# A minibinder against a Fur family transcriptional regulator

Our target is a Fur family transcriptional regulator from Gammaproteobacteria, or possibly one domain of it. Proteins of this family typically sense metal ions and control gene expression by binding DNA.

Here is the target sequence: MIKSMDGKAIQGQHNHRGCVDHALQTAEQICLKKDVRLTAIRRRVLELICANHKAIGAYELLDLFRVQDPKAKPVTIYRALDFLMAVGLVHKIESLNAFIGCLQAETQHKSAILICDQCKNAYEIDATSVYDSIFALSEAVQFRPQYLTLELHGLCASCSKV

And here is our starting design, a minibinder of 81 residues: GRRIVINVRGLARLRNGEIISFTAFADISYENEDVPPSEWDIEFSVEYDISEDDISERDRFDIGEFAYFEAYRRARAIAAQ

Structure prediction before any mutation:
Amino acid sequence: MIKSMDGKAIQGQHNHRGCVDHALQTAEQICLKKDVRLTAIRRRVLELICANHKAIGAYELLDLFRVQDPKAKPVTIYRALDFLMAVGLVHKIESLNAFIGCLQAETQHKSAILICDQCKNAYEIDATSVYDSIFALSEAVQFRPQYLTLELHGLCASCSKV
Amino acid sequence: GRRIVINVRGLARLRNGEIISFTAFADISYENEDVPPSEWDIEFSVEYDISEDDISERDRFDIGEFAYFEAYRRARAIAAQ
Repeated sequence: MIKSMDGKAIQGQHNHRGCVDHALQTAEQICLKKDVRLTAIRRRVLELICANHKAIGAYELLDLFRVQDPKAKPVTIYRALDFLMAVGLVHKIESLNAFIGCLQAETQHKSAILICDQCKNAYEIDATSVYDSIFALSEAVQFRPQYLTLELHGLCASCSKV
Repeated sequence: GRRIVINVRGLARLRNGEIISFTAFADISYENEDVPPSEWDIEFSVEYDISEDDISERDRFDIGEFAYFEAYRRARAIAAQ
């Protein structure tokens, strides 16, 4: 689960089960709106991703999934991740080769991910204006962007002590 | 129906330092252009230039992860043309 660096959720919210339940409810609403199915496998994979504040790799995700389904194959995880990313419920952090849930999947599609190098927590911020600016610059030189990811590494407030 | 076949060829450095080659095969099918990519039927497998038994499960997983998402990306680009 990503917590917003708009910041109030990070400072006072420790309700992990409530965050997972909210993410699952949001996922059901999004899948209904997009006329796609949130199958039991897709739901379970999302639940596992959202159970913690830290990004999780696909291999570790398979290990967790196999606790309840020991015969699960890697492709089961790959397919679920493709789906969850395509509908905007999961974000891949390319620099970590790991996945996090999107708290703002319903309301915002253009986020930057902030990664604390000390505690490894990940945070999501609304970066729509930055995306718009970069796309405008690329179009000015007649480059046709297909996608953009924004990932920042640094120290969160707690780890910086300042 | 529609069908897209992708072969992803590459080299991988295993955790033991050995460099091997692989070819991943993705056979993608769907009924029509209204089917979103998230609902495509994908058959996926990987072949290596050495015995699979000589490659750790973690290394096989890592190769599969890269190749699957690369194949999916290419297939989406083809379907969008």

The site is mostly helical. On the target, it includes the aromatic rings of Y59, Y78 and F83, the nonpolar L62, P74 and M85, and the charged R42, R66, R79 and D82. The binder meets this surface with a helix and a loop.

All the structures are computer models, and the effects on binding are predictions drawn from them, with nothing measured. Each candidate carries mutations in the binder, and we compare it with the baseline, the best design so far.

## The helix facing target Y59 and Y78

We begin with E65->D. The binder's E65 rests against target Y78 and makes a backbone hydrogen bond to it. Carrying this mutation, the modelled complex appears far less stable than the baseline, and the binder finds no reliable placement. Aspartate keeps the charge but is a methylene shorter and less comfortable in a helix, so reach or helix stability may be the issue.

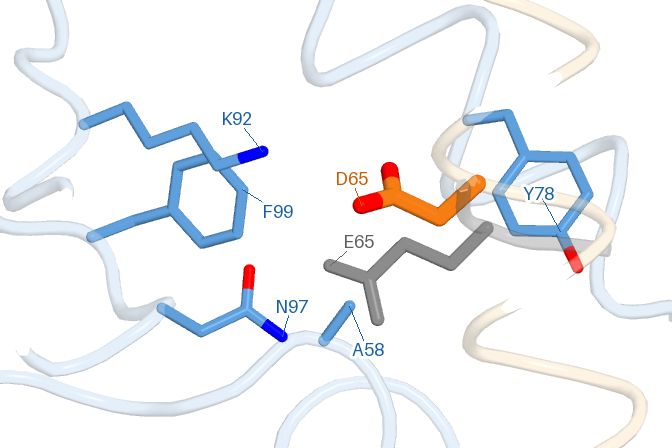
E65->D near target A58, Y78, K92, N97 and F99, with the old side chain gray, the new one orange and target residues blue. Each close-up shows one of several predicted models, with close polar atoms joined by dashes; the text goes by what most predictions agree on, which may be fewer bonds.

Next is R58->Y. This binder arginine lies against target Y59 and forms a salt bridge with target E60. With tyrosine here, the predicted affinity falls steeply, and the docking becomes uncertain. A rigid, neutral ring is probably a poor substitute for a flexible, positive chain beside an acidic residue.

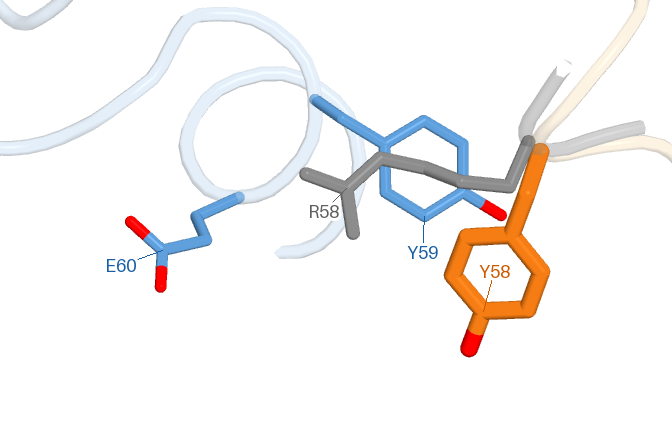
R58->Y beside target Y59 and E60.

Now we take F61->Y together with Y68->L. The binder's F61 nestles among target A58, Y59, L62, P74 and Y78, with a backbone hydrogen bond to Y78. Its Y68 touches target Y78 and R79 and hydrogen-bonds to D82. Computed against the baseline, the pair is strongly negative for binding. We have no dependable structure to read, and this candidate cannot tell us which mutation is responsible.

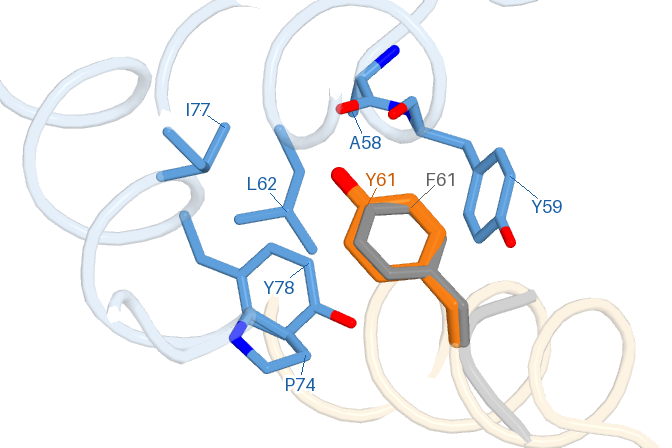
F61->Y, overlaid on the earlier design's pose, among target A58, Y59, L62, P74, I77 and Y78.

## A loop position and the length of the helix

N32->S changes a binder loop residue that has no lasting contact with the target. Predicted binding afterward is about the same, so we keep the baseline. Serine makes no steady contact either. Notice that the salt bridge from binder R58 to target E60 disappears at no evident cost, which suggests that this particular bond is dispensable.

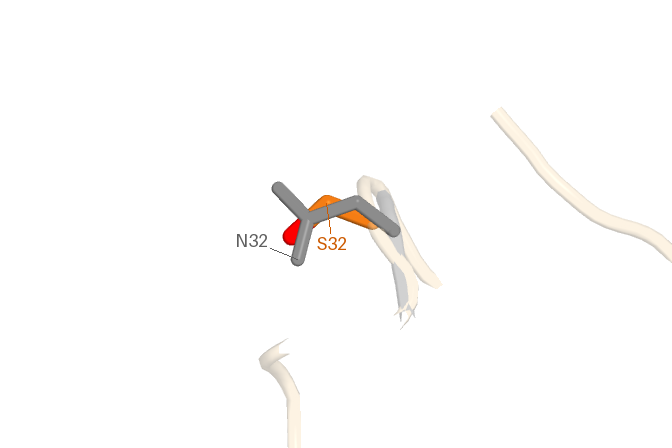
N32->S, with no target residue close enough to draw.

What about F69->Q? The binder's F69 lies across target Y78, L81, D82 and M85. The variant is expected to bind on par with the baseline, and we do not carry it forward. Glutamine gives up the ring's packing and hydrogen-bonds to target D82. On this partly polar patch, one kind of interaction may compensate for the other.

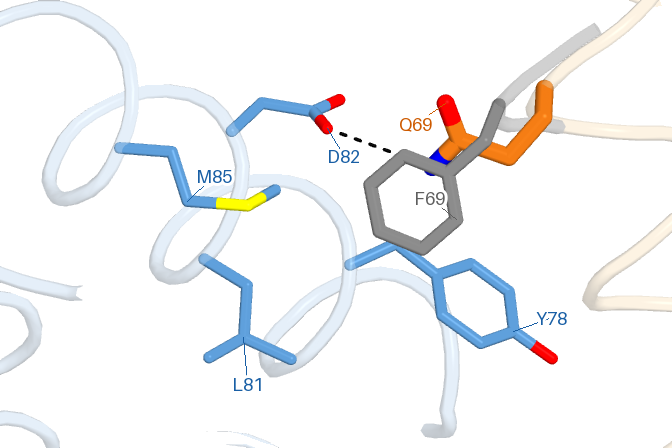
F69->Q with target Y78, L81, D82 and M85.

R58->E reverses the charge on the binder residue that meets target Y59 and E60. The modelled complex appears much less stable than the baseline. Glutamate still touches Y59, but the salt bridge is gone. New contacts, from binder E57 to target Y59 and from binder R76 to target D82, do not make up the difference. Repulsion from E60 plausibly contributes, although tyrosine fares badly here without any negative charge.

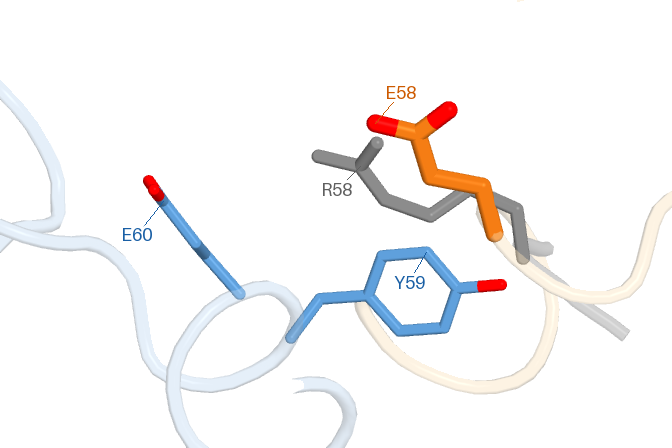
R58->E next to target Y59 and E60.

R58->A trims that same arginine, the neighbor of target Y59 and E60, to a methyl group. The predicted affinity drops sharply, and the model cannot place the binder with confidence. So an aromatic, an acidic and a small side chain all fall well short. My inference is that arginine's length and positive charge together suit this spot, even when the salt bridge is not formed.

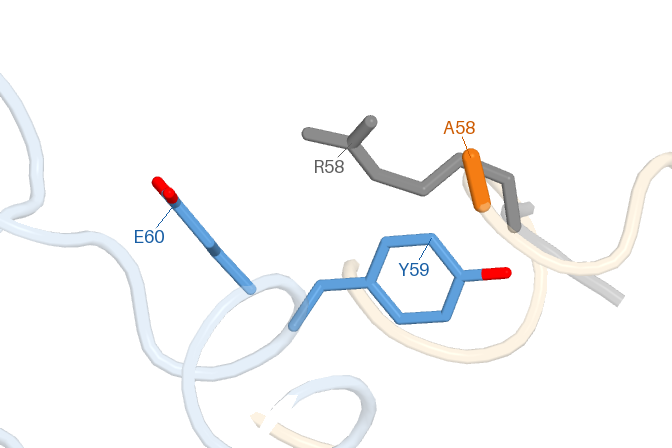
R58->A alongside target Y59 and E60.

Here is F61->Y alone, altering the binder ring surrounded by target A58, Y59, L62, P74 and Y78. The computed effect on binding is heavily negative, with no trustworthy pose. Tyrosine adds only a hydroxyl, but a snug, largely nonpolar pocket may offer it neither room nor a bonding partner. This mutation could account for the earlier result with Y68->L, so the leucine's own effect remains unknown.

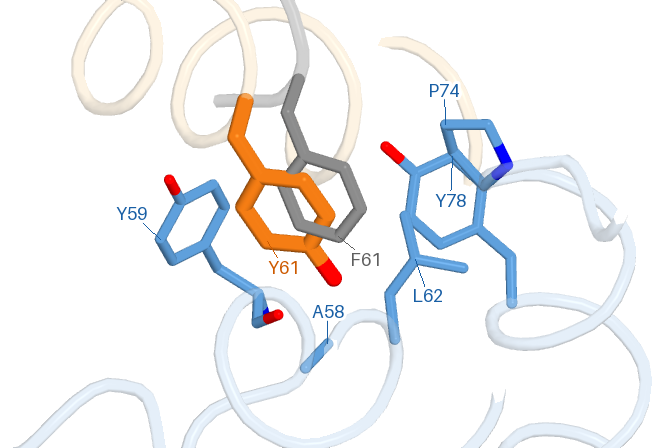
F61->Y among target A58, Y59, L62, P74 and Y78.

Y68->F removes a hydroxyl from the binder ring that touches target Y78 and R79 and hydrogen-bonds to D82. Predicted binding is stronger, and this candidate becomes the baseline. Phenylalanine keeps the contacts with Y78 and R79 and loses the hydrogen bond. Burying polar groups means stripping water from them, and perhaps that bond never repaid the cost.

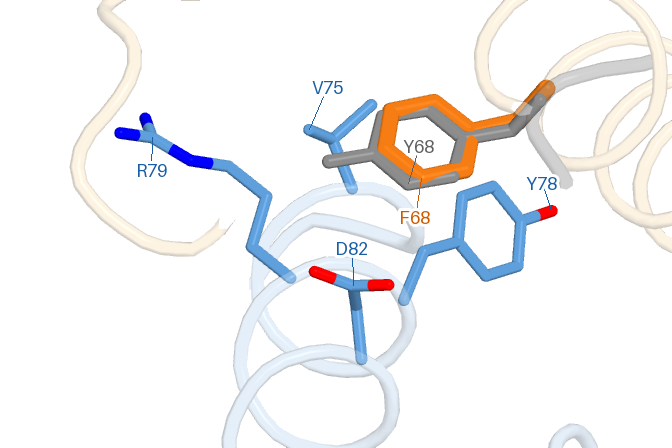
Y68->F with target V75, Y78, R79 and D82.

## A strand position and the loop facing target R42 and F83

S29->I sits on a binder strand, where serine has no regular contact with the target. This variant will presumably bind about as well as the baseline, which we retain. Isoleucine generally suits strands, but it too stays clear of the target, which likely explains the flat result.

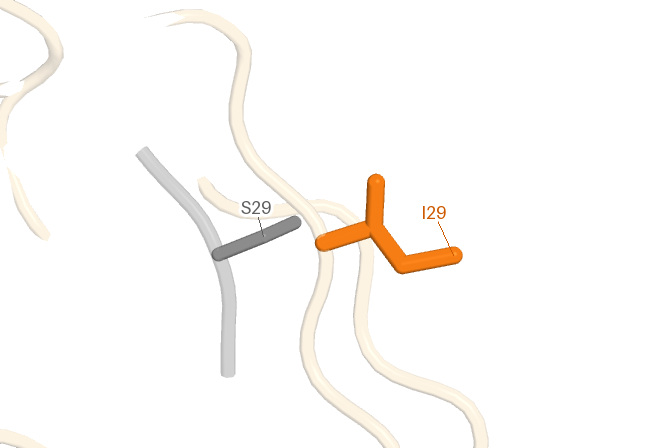
S29->I, with no target residue near enough to show.

Now consider P36->M with E39->D, both in the binder's loop. P36 makes no persistent target contact, while E39 forms a salt bridge with target R42. Carrying both, the modelled complex appears more stable, and we adopt it as the baseline. Methionine reaches target V36 and F83, and aspartate preserves the salt bridge. Binder S38 gains a hydrogen bond to target D82, while binder Y72 loses one it had been making there. The added nonpolar contact is an attractive explanation, but the mutations arrive together, so we cannot divide the credit.

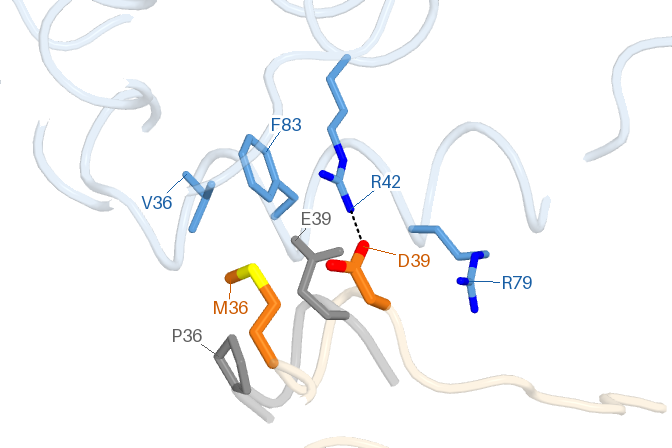
P36->M and E39->D near target V36, R42, R79 and F83.

M36->A shortens the binder methionine that now touches target V36 and F83. With alanine, the predicted affinity falls, so methionine stays. Those contacts vanish. Binder S38 also loses its bond to target D82, and binder F69 leaves target D82 and M85, though binder Y72 regains its bond to D82. This supports a role for the long nonpolar side chain, while leaving the contribution of E39->D open.

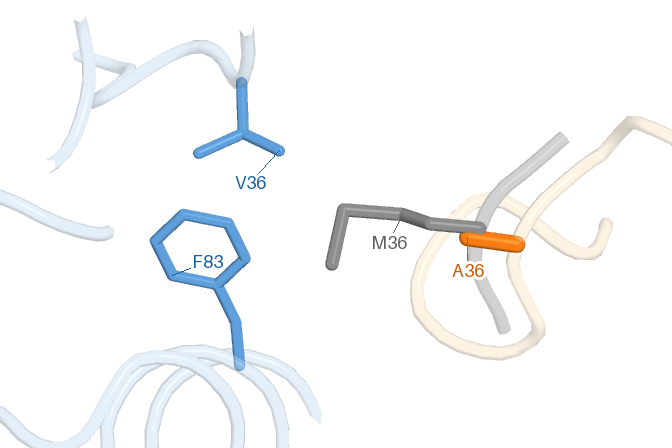
M36->A beside target V36 and F83.

## The helix and the strand around target Y78, R79 and D82

The next candidate combines F61->Y with R76->K. Binder F61 occupies its pocket between target Y59 and Y78, and binder R76 forms a salt bridge with target D82 in this baseline. The computed outcome is strongly negative for binding, and the binder's position is unresolved. Since F61->Y alone does much the same to an earlier baseline, we learn little about lysine.

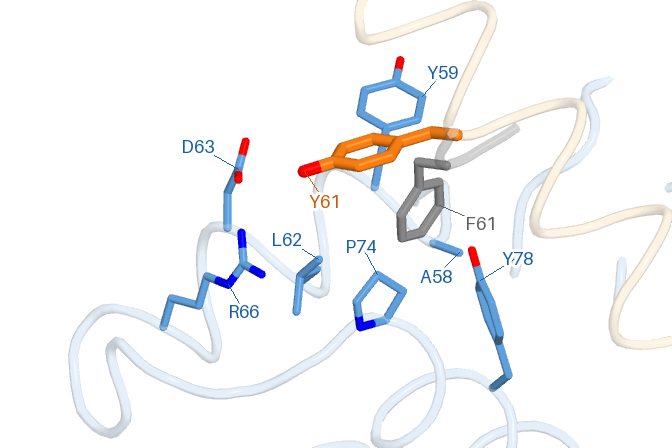
F61->Y with target A58, Y59, L62, D63, R66, P74 and Y78.

Then come I42->R and E65->V. The binder's I42, on a strand, touches target R79, and its E65 lies against target Y78. Binding is predicted to be far weaker, and no convincing pose emerges. Arginine would bring a positive charge up to R79, and valine, like aspartate, is short and poorly suited to a helix. Either could be at fault, or both.

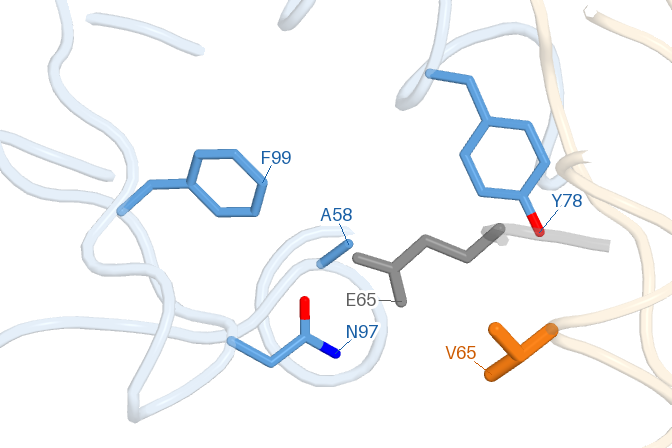
E65->V, overlaid on the earlier design's pose, near target A58, Y78, N97 and F99.

I42->L rearranges the branching of the binder side chain that touches target R79. We expect this variant to bind more strongly than the baseline, and it takes over that role. Leucine keeps the R79 contact. Meanwhile, binder F68 adds contacts with target V75 and D82, and binder Y72 hydrogen-bonds to R79. The different shape may let the neighboring helix settle more closely onto the target.

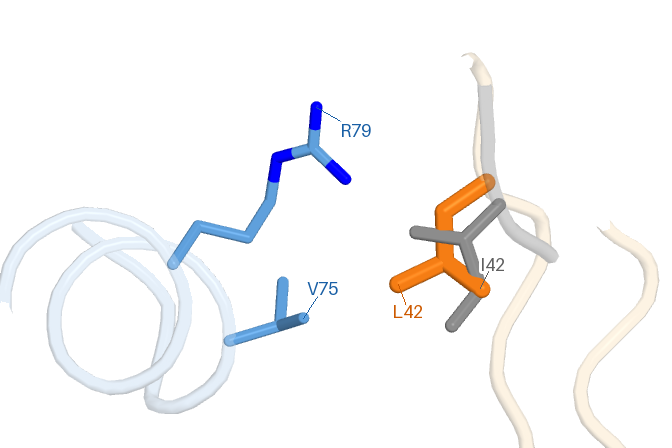
I42->L with target V75 and R79.

We turn to F68->I with F69->Y. Binder F68 touches target V75, Y78, R79 and D82, and binder F69 touches target Y78, D82 and M85. With both mutations, the modelled complex appears far less stable, so the baseline stands. Isoleucine keeps only Y78, and tyrosine merely grazes target Y78, L81, M85, K92 and F99. Binder S38 loses its hydrogen bonds to target D82 and the F83 backbone, while gaining a backbone bond to R79. The helix seems to sit less snugly, but neither mutation is tested alone.

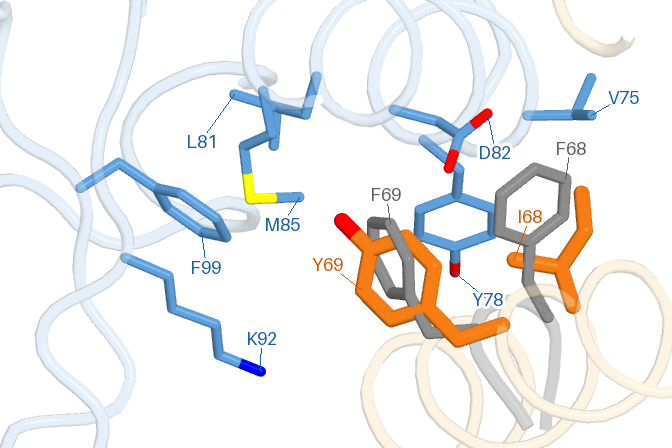
F68->I and F69->Y among target V75, Y78, L81, D82, M85, K92 and F99.

## The whole interface

The best design overall carries P36->M, E39->D, I42->L and Y68->F. It is predicted to bind far better than the starting design, and its interface is modelled with confidence.

Here is its sequence: GRRIVINVRGLARLRNGEIISFTAFADISYENEDVMPSDWDLEFSVEYDISEDDISERDRFDIGEFAFFEAYRRARAIAAQ

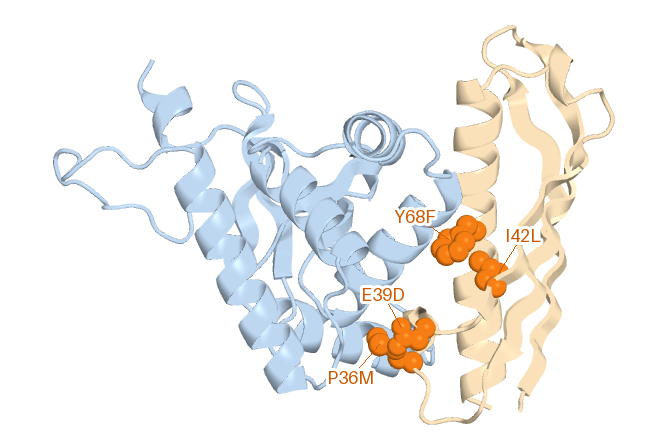
The final complex, with the target pale blue, the binder pale orange and the side chains that differ from the start as orange spheres.

So what does this target want? On the binder's helix, the predictions favor phenylalanine at 61, in the pocket between target Y59 and Y78, and phenylalanine at 68, against target V75, Y78, R79 and D82. They favor arginine at 58 beside target Y59 and glutamate at 65 against target Y78. Position 69 accepts phenylalanine or glutamine.

Beyond the helix, they favor leucine at 42 against target R79 and a long nonpolar residue, methionine, at 36 against target V36 and F83. Either acid at binder position 39 can pair with target R42. The model also shows binder S38 bonding to target R42, D82 and F83, binder W40 and Y72 to target R79, binder E57 to target R66, and binder R76 to target D82, though none of those positions is varied alone.

The predictions argue against tyrosine at 61, aspartate at 65, alanine at 36, and tyrosine, glutamate or alanine at 58. They also disfavor the pairs I42->R with E65->V and F68->I with F69->Y. The changes tried away from the interface, at binder positions 29 and 32, offer no predicted gain.